Designing a nanobody against the beta subunit of L-serine ammonia-lyase

The target is the beta subunit of an iron-sulfur-dependent L-serine ammonia-lyase from Eubacteriales, or possibly one domain of it. The site spans helices and loops, with a leucine-rich patch, several basic side chains and an acidic stretch. The binder is a 113-residue nanobody.

Target sequence: MDVSIFSVLGPVMIGPSSSHTAGAARLSKAAARIAGGRIKKVSFGLHGSFAKTYKGHATDKALLAGVLGLDEQDENIIRSYELADKSGLKYEFYTTDLGDVHENSVKMDFLMQDGRTVSVTGSSVGGGEIEILEKRYDSLF

Starting nanobody: DVQLVESGGGLVQPGGSLRLSCAASESIIPDNSMAWYRQGPGEQRELVAVIFIHGGTIYADSVKGRFTISRDNAKNMVYLLMSNLRPEDTAVYYCNRNRRGPWGQGTQVTVSS

Predicted starting complex, target first:
């Protein structure tokens, strides 16, 4: 008898479990790397499927975890809000229409500690793949 | 896989200080949150300190005010400065970007008079 039958009957198992959460975490980590420095605040503009389901699929936690620098398989992804709050990363989430892009798209606006602004828009396109659609440096959010 | 090499441990008297270092075989430290863990005899590995890529840190309550985690991205190094050491800090210390490994051999810290 494998463990999967008992996971239905037992307590909720917590940790990174889906390609959707892994893709989101990879995407935001790539965006943070593009921003290139110490981040003061990140604003996530959620498009399409991300906007409709993020609270129910742990997508918000995964996006935040990637900006924190957590590995996409890190069991602490579920604690991303706590980790951000305790470590002083400011964040917000809002919904937006990014036009004719993949339904799992997000705009990430970074305010850096040194005052620079960086905007990265990207998509989690399935199979764990990500695409960077746009980068703007020192942009007018 | 990335190899992690911890160093700087040793035998120290209570109240003493040590600085631990962690080197990675690949340039992973600048792009990841990094943490120090410790494991005492017969105990589970426990989180000691975390440094996130935005520069923020979190410490276990037992070490707040005594330990400082830092990193040098140019050198691909993470450090743990330990001061006012106590016998209960005796453990093997490990650095890692996650709890599941791979783990290095660690560095032994022994606090005894």
């Amino acid at each position: 008898m494998d463990v999967s039958i008992f996971s239905v009957l037992g307590p909720v198992m917590i940790g990174p479990s889906s390609s959707h959460t892994a893709g989101a975490a990879r995407l935001s980590k790539a965006a943070a790397r593009i921003a290139g420095g110490r981040i003061k605040k990140v604003s996530f503009g959620l498009h399409g499927s991300f906007a409709k389901t993020y609270k129910g699929h742990a997508t918000d936690k995964a996006l935040l975890a990637g900006v924190l620098g957590l590995d996409e398989q890190d069991e602490n992804i579920i604690r991303s809000y706590e980790l951000a709050d305790k470590s002083g990363l400011k964040y917000e989430f809002y919904t937006t229409d990014l036009g004719d892009v993949h339904e799992n798209s997000v705009k990430m606006d970074f305010l850096m500690q040194d005052g620079r602004t960086v905007s990265v828009t990207g998509s989690s396109v399935g199979g764990g793949e990500i695409e960077i659609l746009e980068k703007r440096y020192d942009s007018l959010f | 896989d990335v190899q992690l090499v911890e160093s700087g441990g040793g035998l120290v008297q209570p109240g003493g200080s040590l600085r631990l270092s962690c080197a990675a075989s690949e340039s992973i430290i600048p792009d990841n949150s990094m943490a120090w863990y410790r494991q005492g005899p017969g105990e589970q590995r426990e989180l000691v300190a975390v440094i996130f890529i935005h520069g923020g840190t979190i410490y276990a309550d037992s070490v707040k005010g005594r330990f400082t985690i830092s990193r040098d991205n140019a050198k691909n190094m993470v450090y743990l400065l330990m001061s006012n050491l106590r016998p209960e800090d005796t453990a093997v210390y490990y650095c890692n970007r996650n709890r599941r490994g791979p783990w290095g051999q660690g560095t032994q810290v022994t606090v005894s008079s």

Numbering runs sequentially along each chain and follows no antibody scheme. All structures and binding changes here are a computational model's predictions, not observations.

At the start, the nanobody's CDR1 meets target K29, R33 and G69, while CDR2 lies against the patch around target L68, L83 and S87. Each design makes one or more swaps in the baseline, the best nanobody so far.

The first design is N32→D + R99→T + R100→E. In CDR1, N32 hydrogen-bonds to target K29, while the two CDR3 arginines only graze target E75 and Q73. The design ranks far lower, and the model cannot place it with confidence. A sharp shift toward negative charge probably suits the acidic stretch poorly, though no single swap can be blamed.

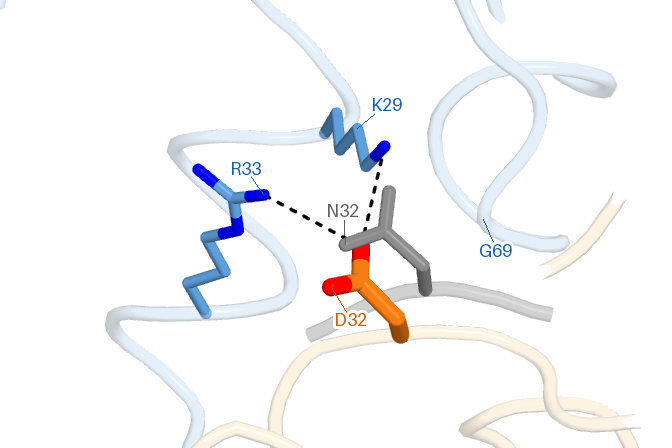
N32→D with target K29, R33 and G69, showing the old side chain in gray, the new one in orange and target residues in blue. Each close-up shows one of several predicted models, with close polar atoms joined by dashes; only those that persist from model to model count as bonds in the text.

S33→D alters a CDR1 residue whose backbone hydrogen-bonds to that of target G69. Predicted affinity decreases sharply. No reliable binding geometry emerges, perhaps because a carboxylate here would have to shed water beside the target's backbone carbonyls.

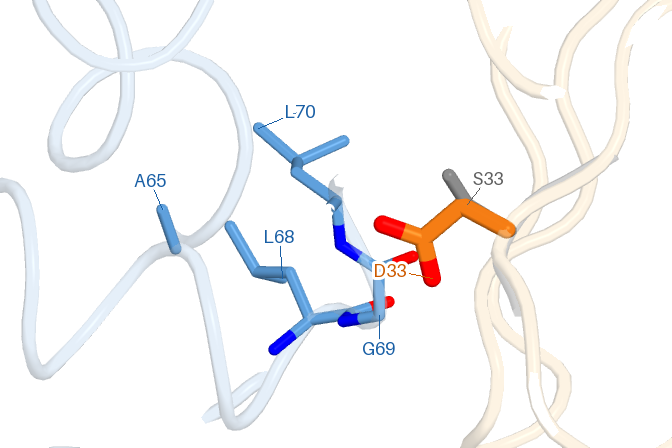
S33→D, overlaid on the baseline's pose, with target A65, L68, G69 and L70.

I53→A trims a CDR2 residue that rests against target V67, L68 and G69 and shares a backbone hydrogen bond with L68. This design ranks higher and becomes the baseline. Alanine keeps the hydrogen bond and gives up the packing. Lost contacts do not explain a gain, but a smaller side chain may let the backbones meet with less strain.

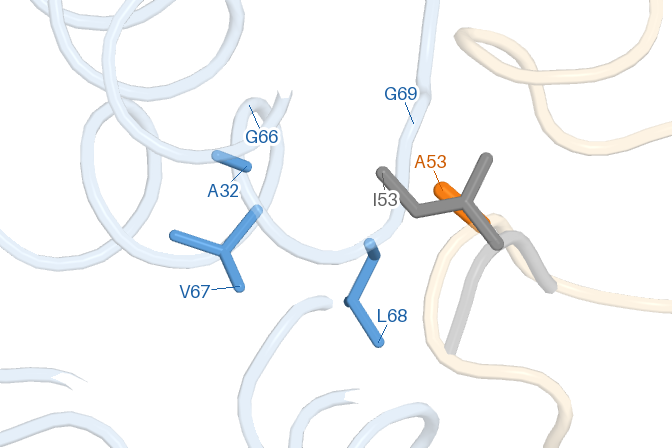
I53→A with target A32, G66, V67, L68 and G69.

Next comes A53→V + G55→N + R97→F. A53 holds the backbone bond to target L68, while G55 and R97 brush target R38 and D71, respectively. The set is predicted to be tolerated, with no real gain, so the baseline stays. Valine adds packing on target L68, asparagine leans on target R38, and the binder's H54 backbone bonds to target Q113; phenylalanine finds no steady partner. Gains and costs may cancel.

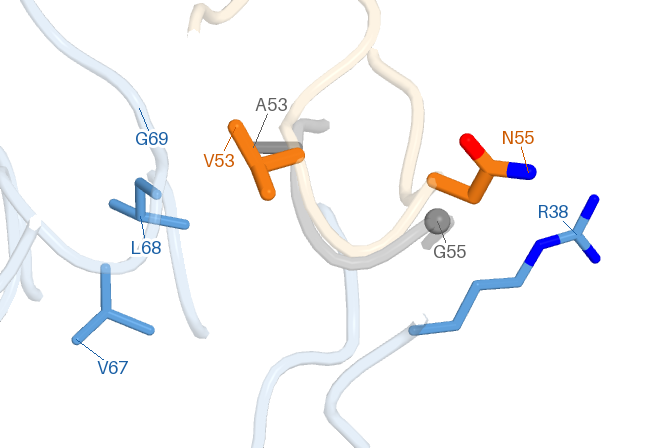
A53→V + G55→N with target R38, V67, L68 and G69.

In D31→E + S33→T + R97→I, the original aspartate packs and forms a salt bridge with target R33, the serine bonds to target G69, and the arginine skims target D71. The result ranks far lower. Glutamate keeps the bridge without the packing, threonine adds contacts with target L70 and the L68 backbone, and isoleucine makes no lasting contact. The nanobody also shifts, bringing its R100 against target D71. The new contacts may come at the price of a poorer overall fit.

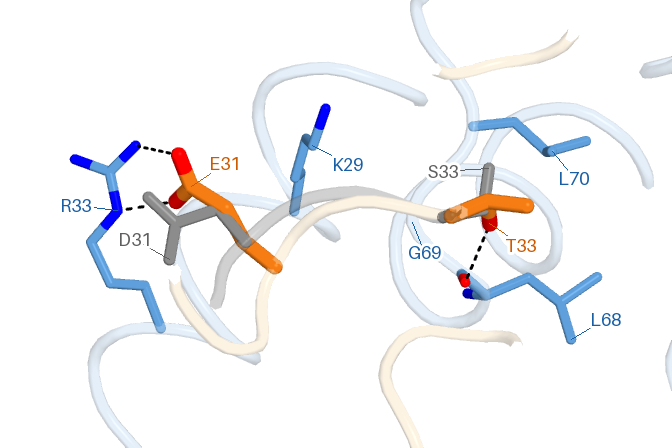
S33→T + D31→E with target K29, R33, L68, G69 and L70.

I29→V + S33→A + F52→Y changes an isoleucine with no steady contact, the serine bonded to target G69, and a CDR2 ring lying on target L68, L83 and S87. Predicted affinity increases, and all three swaps enter the baseline. V29 stays off the interface, A33 keeps the backbone bond, and Y52 contacts target L68, L70 and S87. The binder's R100 also gains a salt bridge to target D71. Tyrosine's reach to L70 is a plausible contributor, but this design does not isolate it.

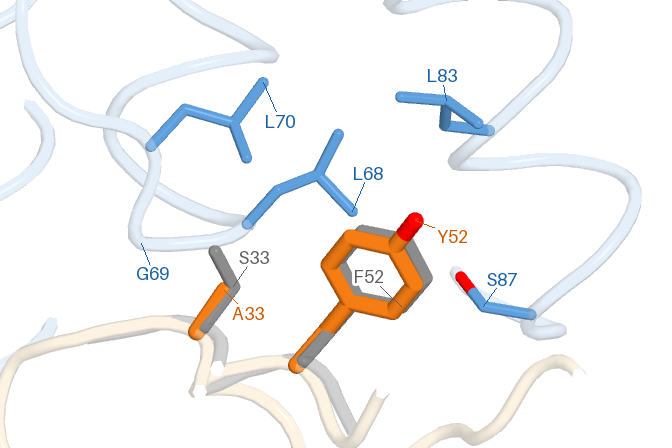
F52→Y + S33→A with target L68, G69, L70, L83 and S87.

D31→N + R100→L replaces the residues that form salt bridges with target R33 and D71. The ranking is essentially unchanged, and the baseline is kept. Both bridges go, although N31 still lies against target R33 and the binder's Y52 picks up target L83. These charge pairs may be worth little here, or the added packing may compensate.

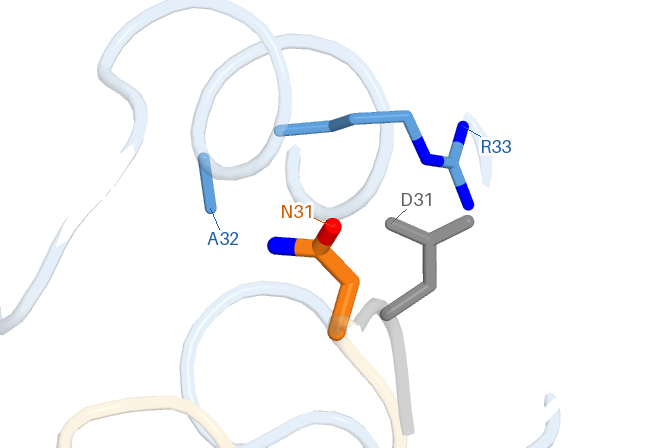
D31→N with target A32 and R33.

Y52→F + H54→D changes two CDR2 residues. Y52 sits on target L68, L70 and S87; H54 nestles among target I39, S87 and L89, bonding to S87 and, backbone to backbone, to I39. The pair is predicted to be severely damaging, with no dependable pose. Since phenylalanine was compatible with docking earlier, suspicion falls mainly on putting a charged aspartate into a partly hydrophobic niche.

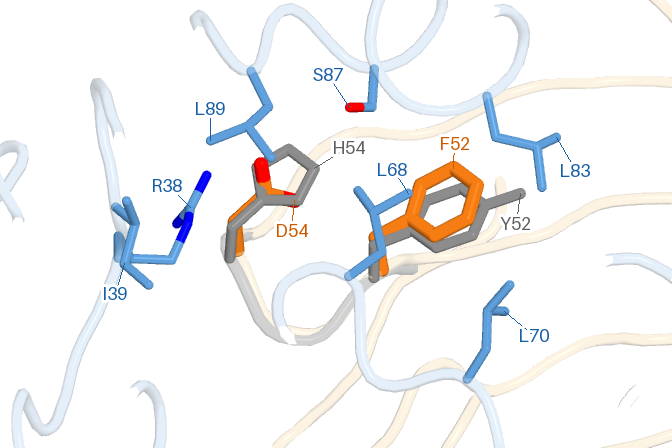
H54→D + Y52→F with target R38, I39, L68, L70, L83, S87 and L89.

Y52→L + I58→H replaces the same tyrosine along with an isoleucine that lies against target L83, K86 and S87. This design ranks far below the baseline, and its placement is uncertain. Leucine lacks the ring's broad face and histidine is more polar than isoleucine, so either could weaken the hydrophobic fit.

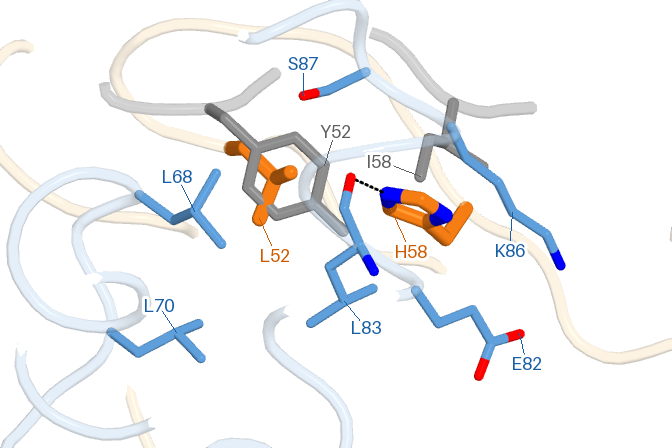
Y52→L + I58→H with target L68, L70, E82, L83, K86 and S87.

With Y52→W + A53→T, both the ring on the leucine patch and the alanine bonded to target L68 grow larger. Predicted affinity decreases steeply. The model settles on no convincing complex, possibly because the extra bulk holds the two backbones apart.

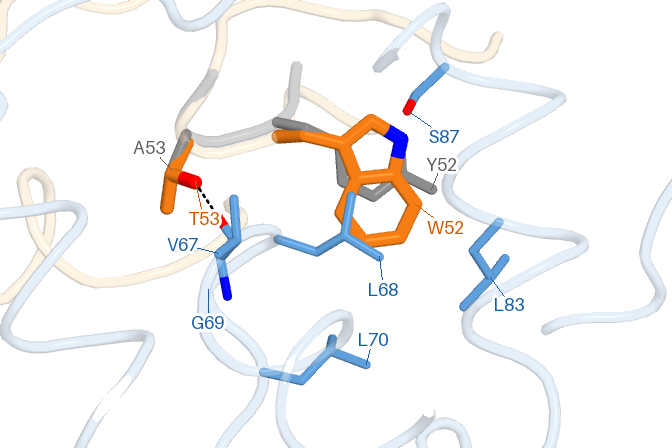
Y52→W + A53→T with target V67, L68, G69, L70, L83 and S87.

R99→S shortens a CDR3 arginine that makes only glancing contact with target E75. The swap is predicted to be tolerated, ranking about level, and is not carried forward. Serine has no stable partner, and the bridge from binder R100 to target D71 disappears, again suggesting that this bridge contributes little in this baseline.

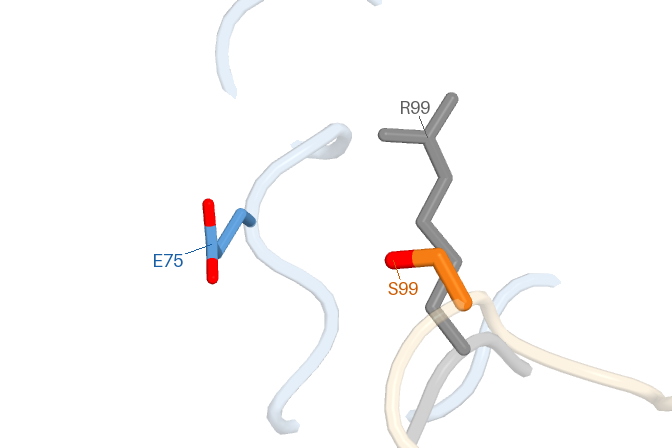
R99→S with target E75.

Y52→W + G55→E alters the tyrosine on target L68, L70 and S87 and the glycine at the edge of target R38. It ranks far lower and yields no trustworthy pose. Tryptophan is common to this design and the earlier one with T53, which points to an oversized ring, though losing glycine's flexibility could also distort the loop.

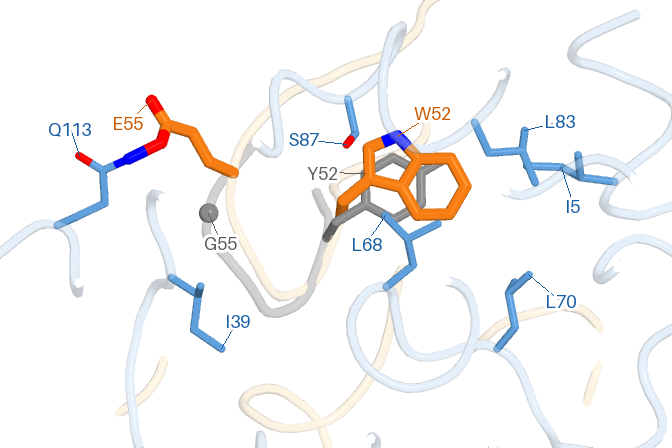
Y52→W + G55→E with target I5, I39, L68, L70, L83, S87 and Q113.

Y52→L + G56→R changes that tyrosine and a glycine that just reaches target S87. The combination is predicted to be highly damaging, and the model finds no clear way to dock it. Both designs with leucine at 52 fare badly, consistent with a need for a ring, but a long arginine in the CDR2 turn could be harmful too.

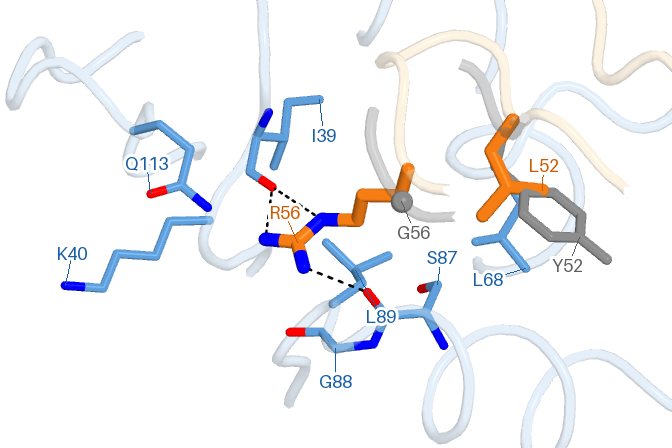
G56→R + Y52→L with target I39, K40, L68, S87, G88, L89 and Q113.

In A33→H + G101→F, the alanine offers only its backbone bond to target G69, and the CDR3 glycine has no steady contact. The design ranks higher and becomes the baseline. H33 keeps that bond, adds another to the G69 backbone and rests on target L70. Elsewhere, binder Y52 gains target L83, binder R97 forms a salt bridge with target D71, and binder N98 bonds to target D74. F101 has no lasting contact itself but might reposition CDR3, so either swap could be responsible.

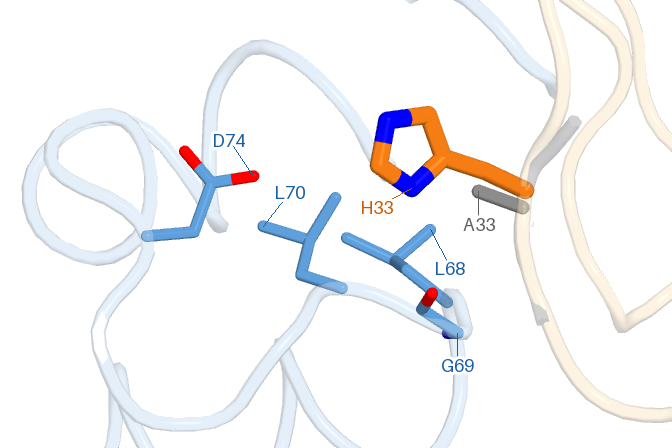
A33→H with target L68, G69, L70 and D74.

Y52→F + R99→S acts on a tyrosine now touching target L68, L70, L83 and S87, and an arginine now in a salt bridge with target E75. Predicted affinity decreases greatly. Phenylalanine loses L70, serine loses E75, and the bridge from binder R100 to target D71 also goes. The cost may be spread over the leucine patch and the acidic stretch.

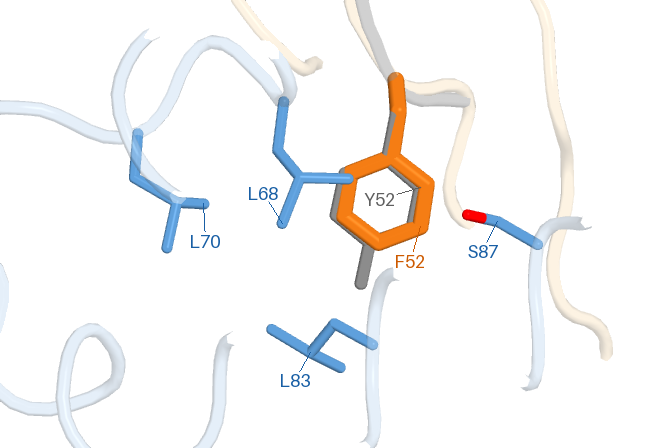
Y52→F with target L68, L70, L83 and S87.

R99→S is then made alone, replacing the partner of target E75. It ranks lower, though by less than the double swap. Serine makes no steady contact, and the likely reason this now matters is that the arginine has a salt bridge to lose, where earlier it hardly reached E75. The comparison with the double swap also suggests that the hydroxyl of Y52 helps, at least alongside S99.

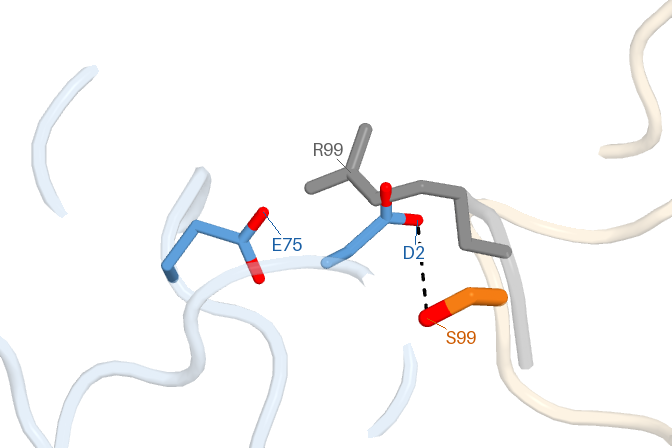
R99→S with target D2 and E75.

H33→A + N98→F + R99→S changes the histidine on target G69 and L70, an asparagine hydrogen-bonded to target D74 and E75, and the arginine paired with E75. The set is predicted to be damaging. A33 retains only the backbone bond, F98 lies against target L70 and N76, and S99 bonds to N76, while binder R97 loses its bridge to target D71. The new contacts apparently do not repay those lost.

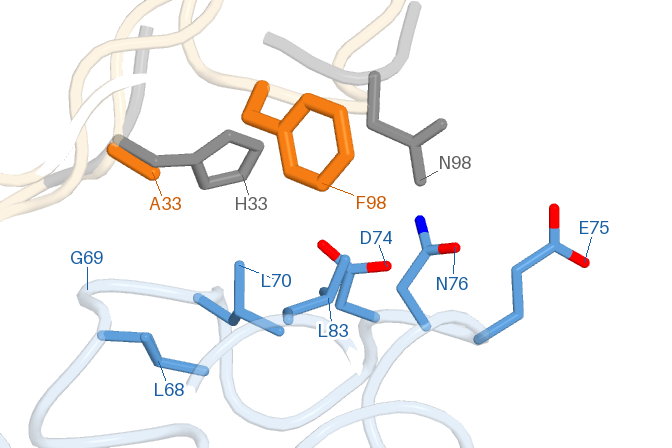
H33→A + N98→F with target L68, G69, L70, D74, E75, N76 and L83.

N98→F by itself replaces the asparagine bonded to target D74 and E75. It ranks far lower, with no well-defined pose. Lost hydrogen bonds cannot be the whole explanation, because the triple swap containing F98 suffers less. Perhaps F98 and H33 compete for room near target L70, or serine at 99 lets the loop adjust.

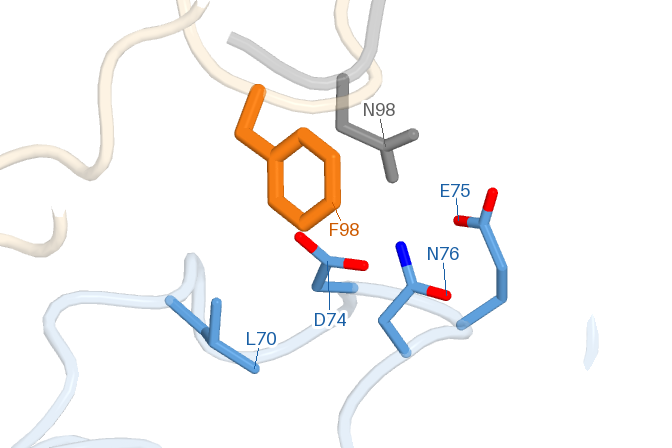
N98→F, overlaid on the baseline's pose, with target L70, D74, E75 and N76.

The best design overall carries I29→V + S33→H + F52→Y + I53→A + G101→F. It ranks far higher than the starting nanobody, and its interface is predicted with confidence.

Final nanobody: DVQLVESGGGLVQPGGSLRLSCAASESIVPDNHMAWYRQGPGEQRELVAVIYAHGGTIYADSVKGRFTISRDNAKNMVYLLMSNLRPEDTAVYYCNRNRRFPWGQGTQVTVSS

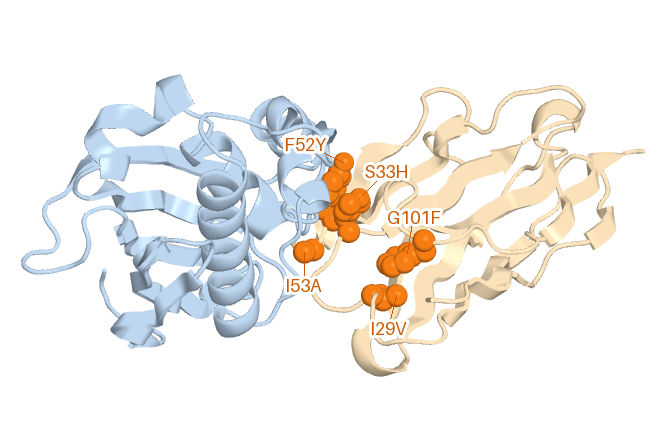
The whole final complex, with the target in pale blue, the binder in pale orange and side chains that differ from the start as orange spheres.

The predictions favor a binder whose CDR2 fits closely on the target's leucine patch. That means tyrosine at 52, against target L68, L70, L83 and S87, and alanine in preference to isoleucine at 53, where the backbone bonds to target L68; valine there is tolerated in one combination. H54, among target I39, S87 and L89, and the hydrophobic I58 appear worth keeping, although neither is changed alone.

In CDR1, the favored design has histidine at 33, offering both hydrogen bonding to target G69 and a ring against target L70, while N32 bonds to target K29. In CDR3, the predictions favor polar and basic side chains facing target D71, D74 and E75, especially N98 and, once its salt bridge forms, R99. The bridges from binder D31 and R100 look more dispensable.

The clearest things to avoid are aspartate at 33 and phenylalanine at 98. Evidence from combined swaps also argues against leucine or tryptophan at 52, aspartate at 54, and a broad shift toward negative charge. Extra contacts alone do not ensure higher predicted affinity, and a swap tolerated in one baseline can be costly in the next.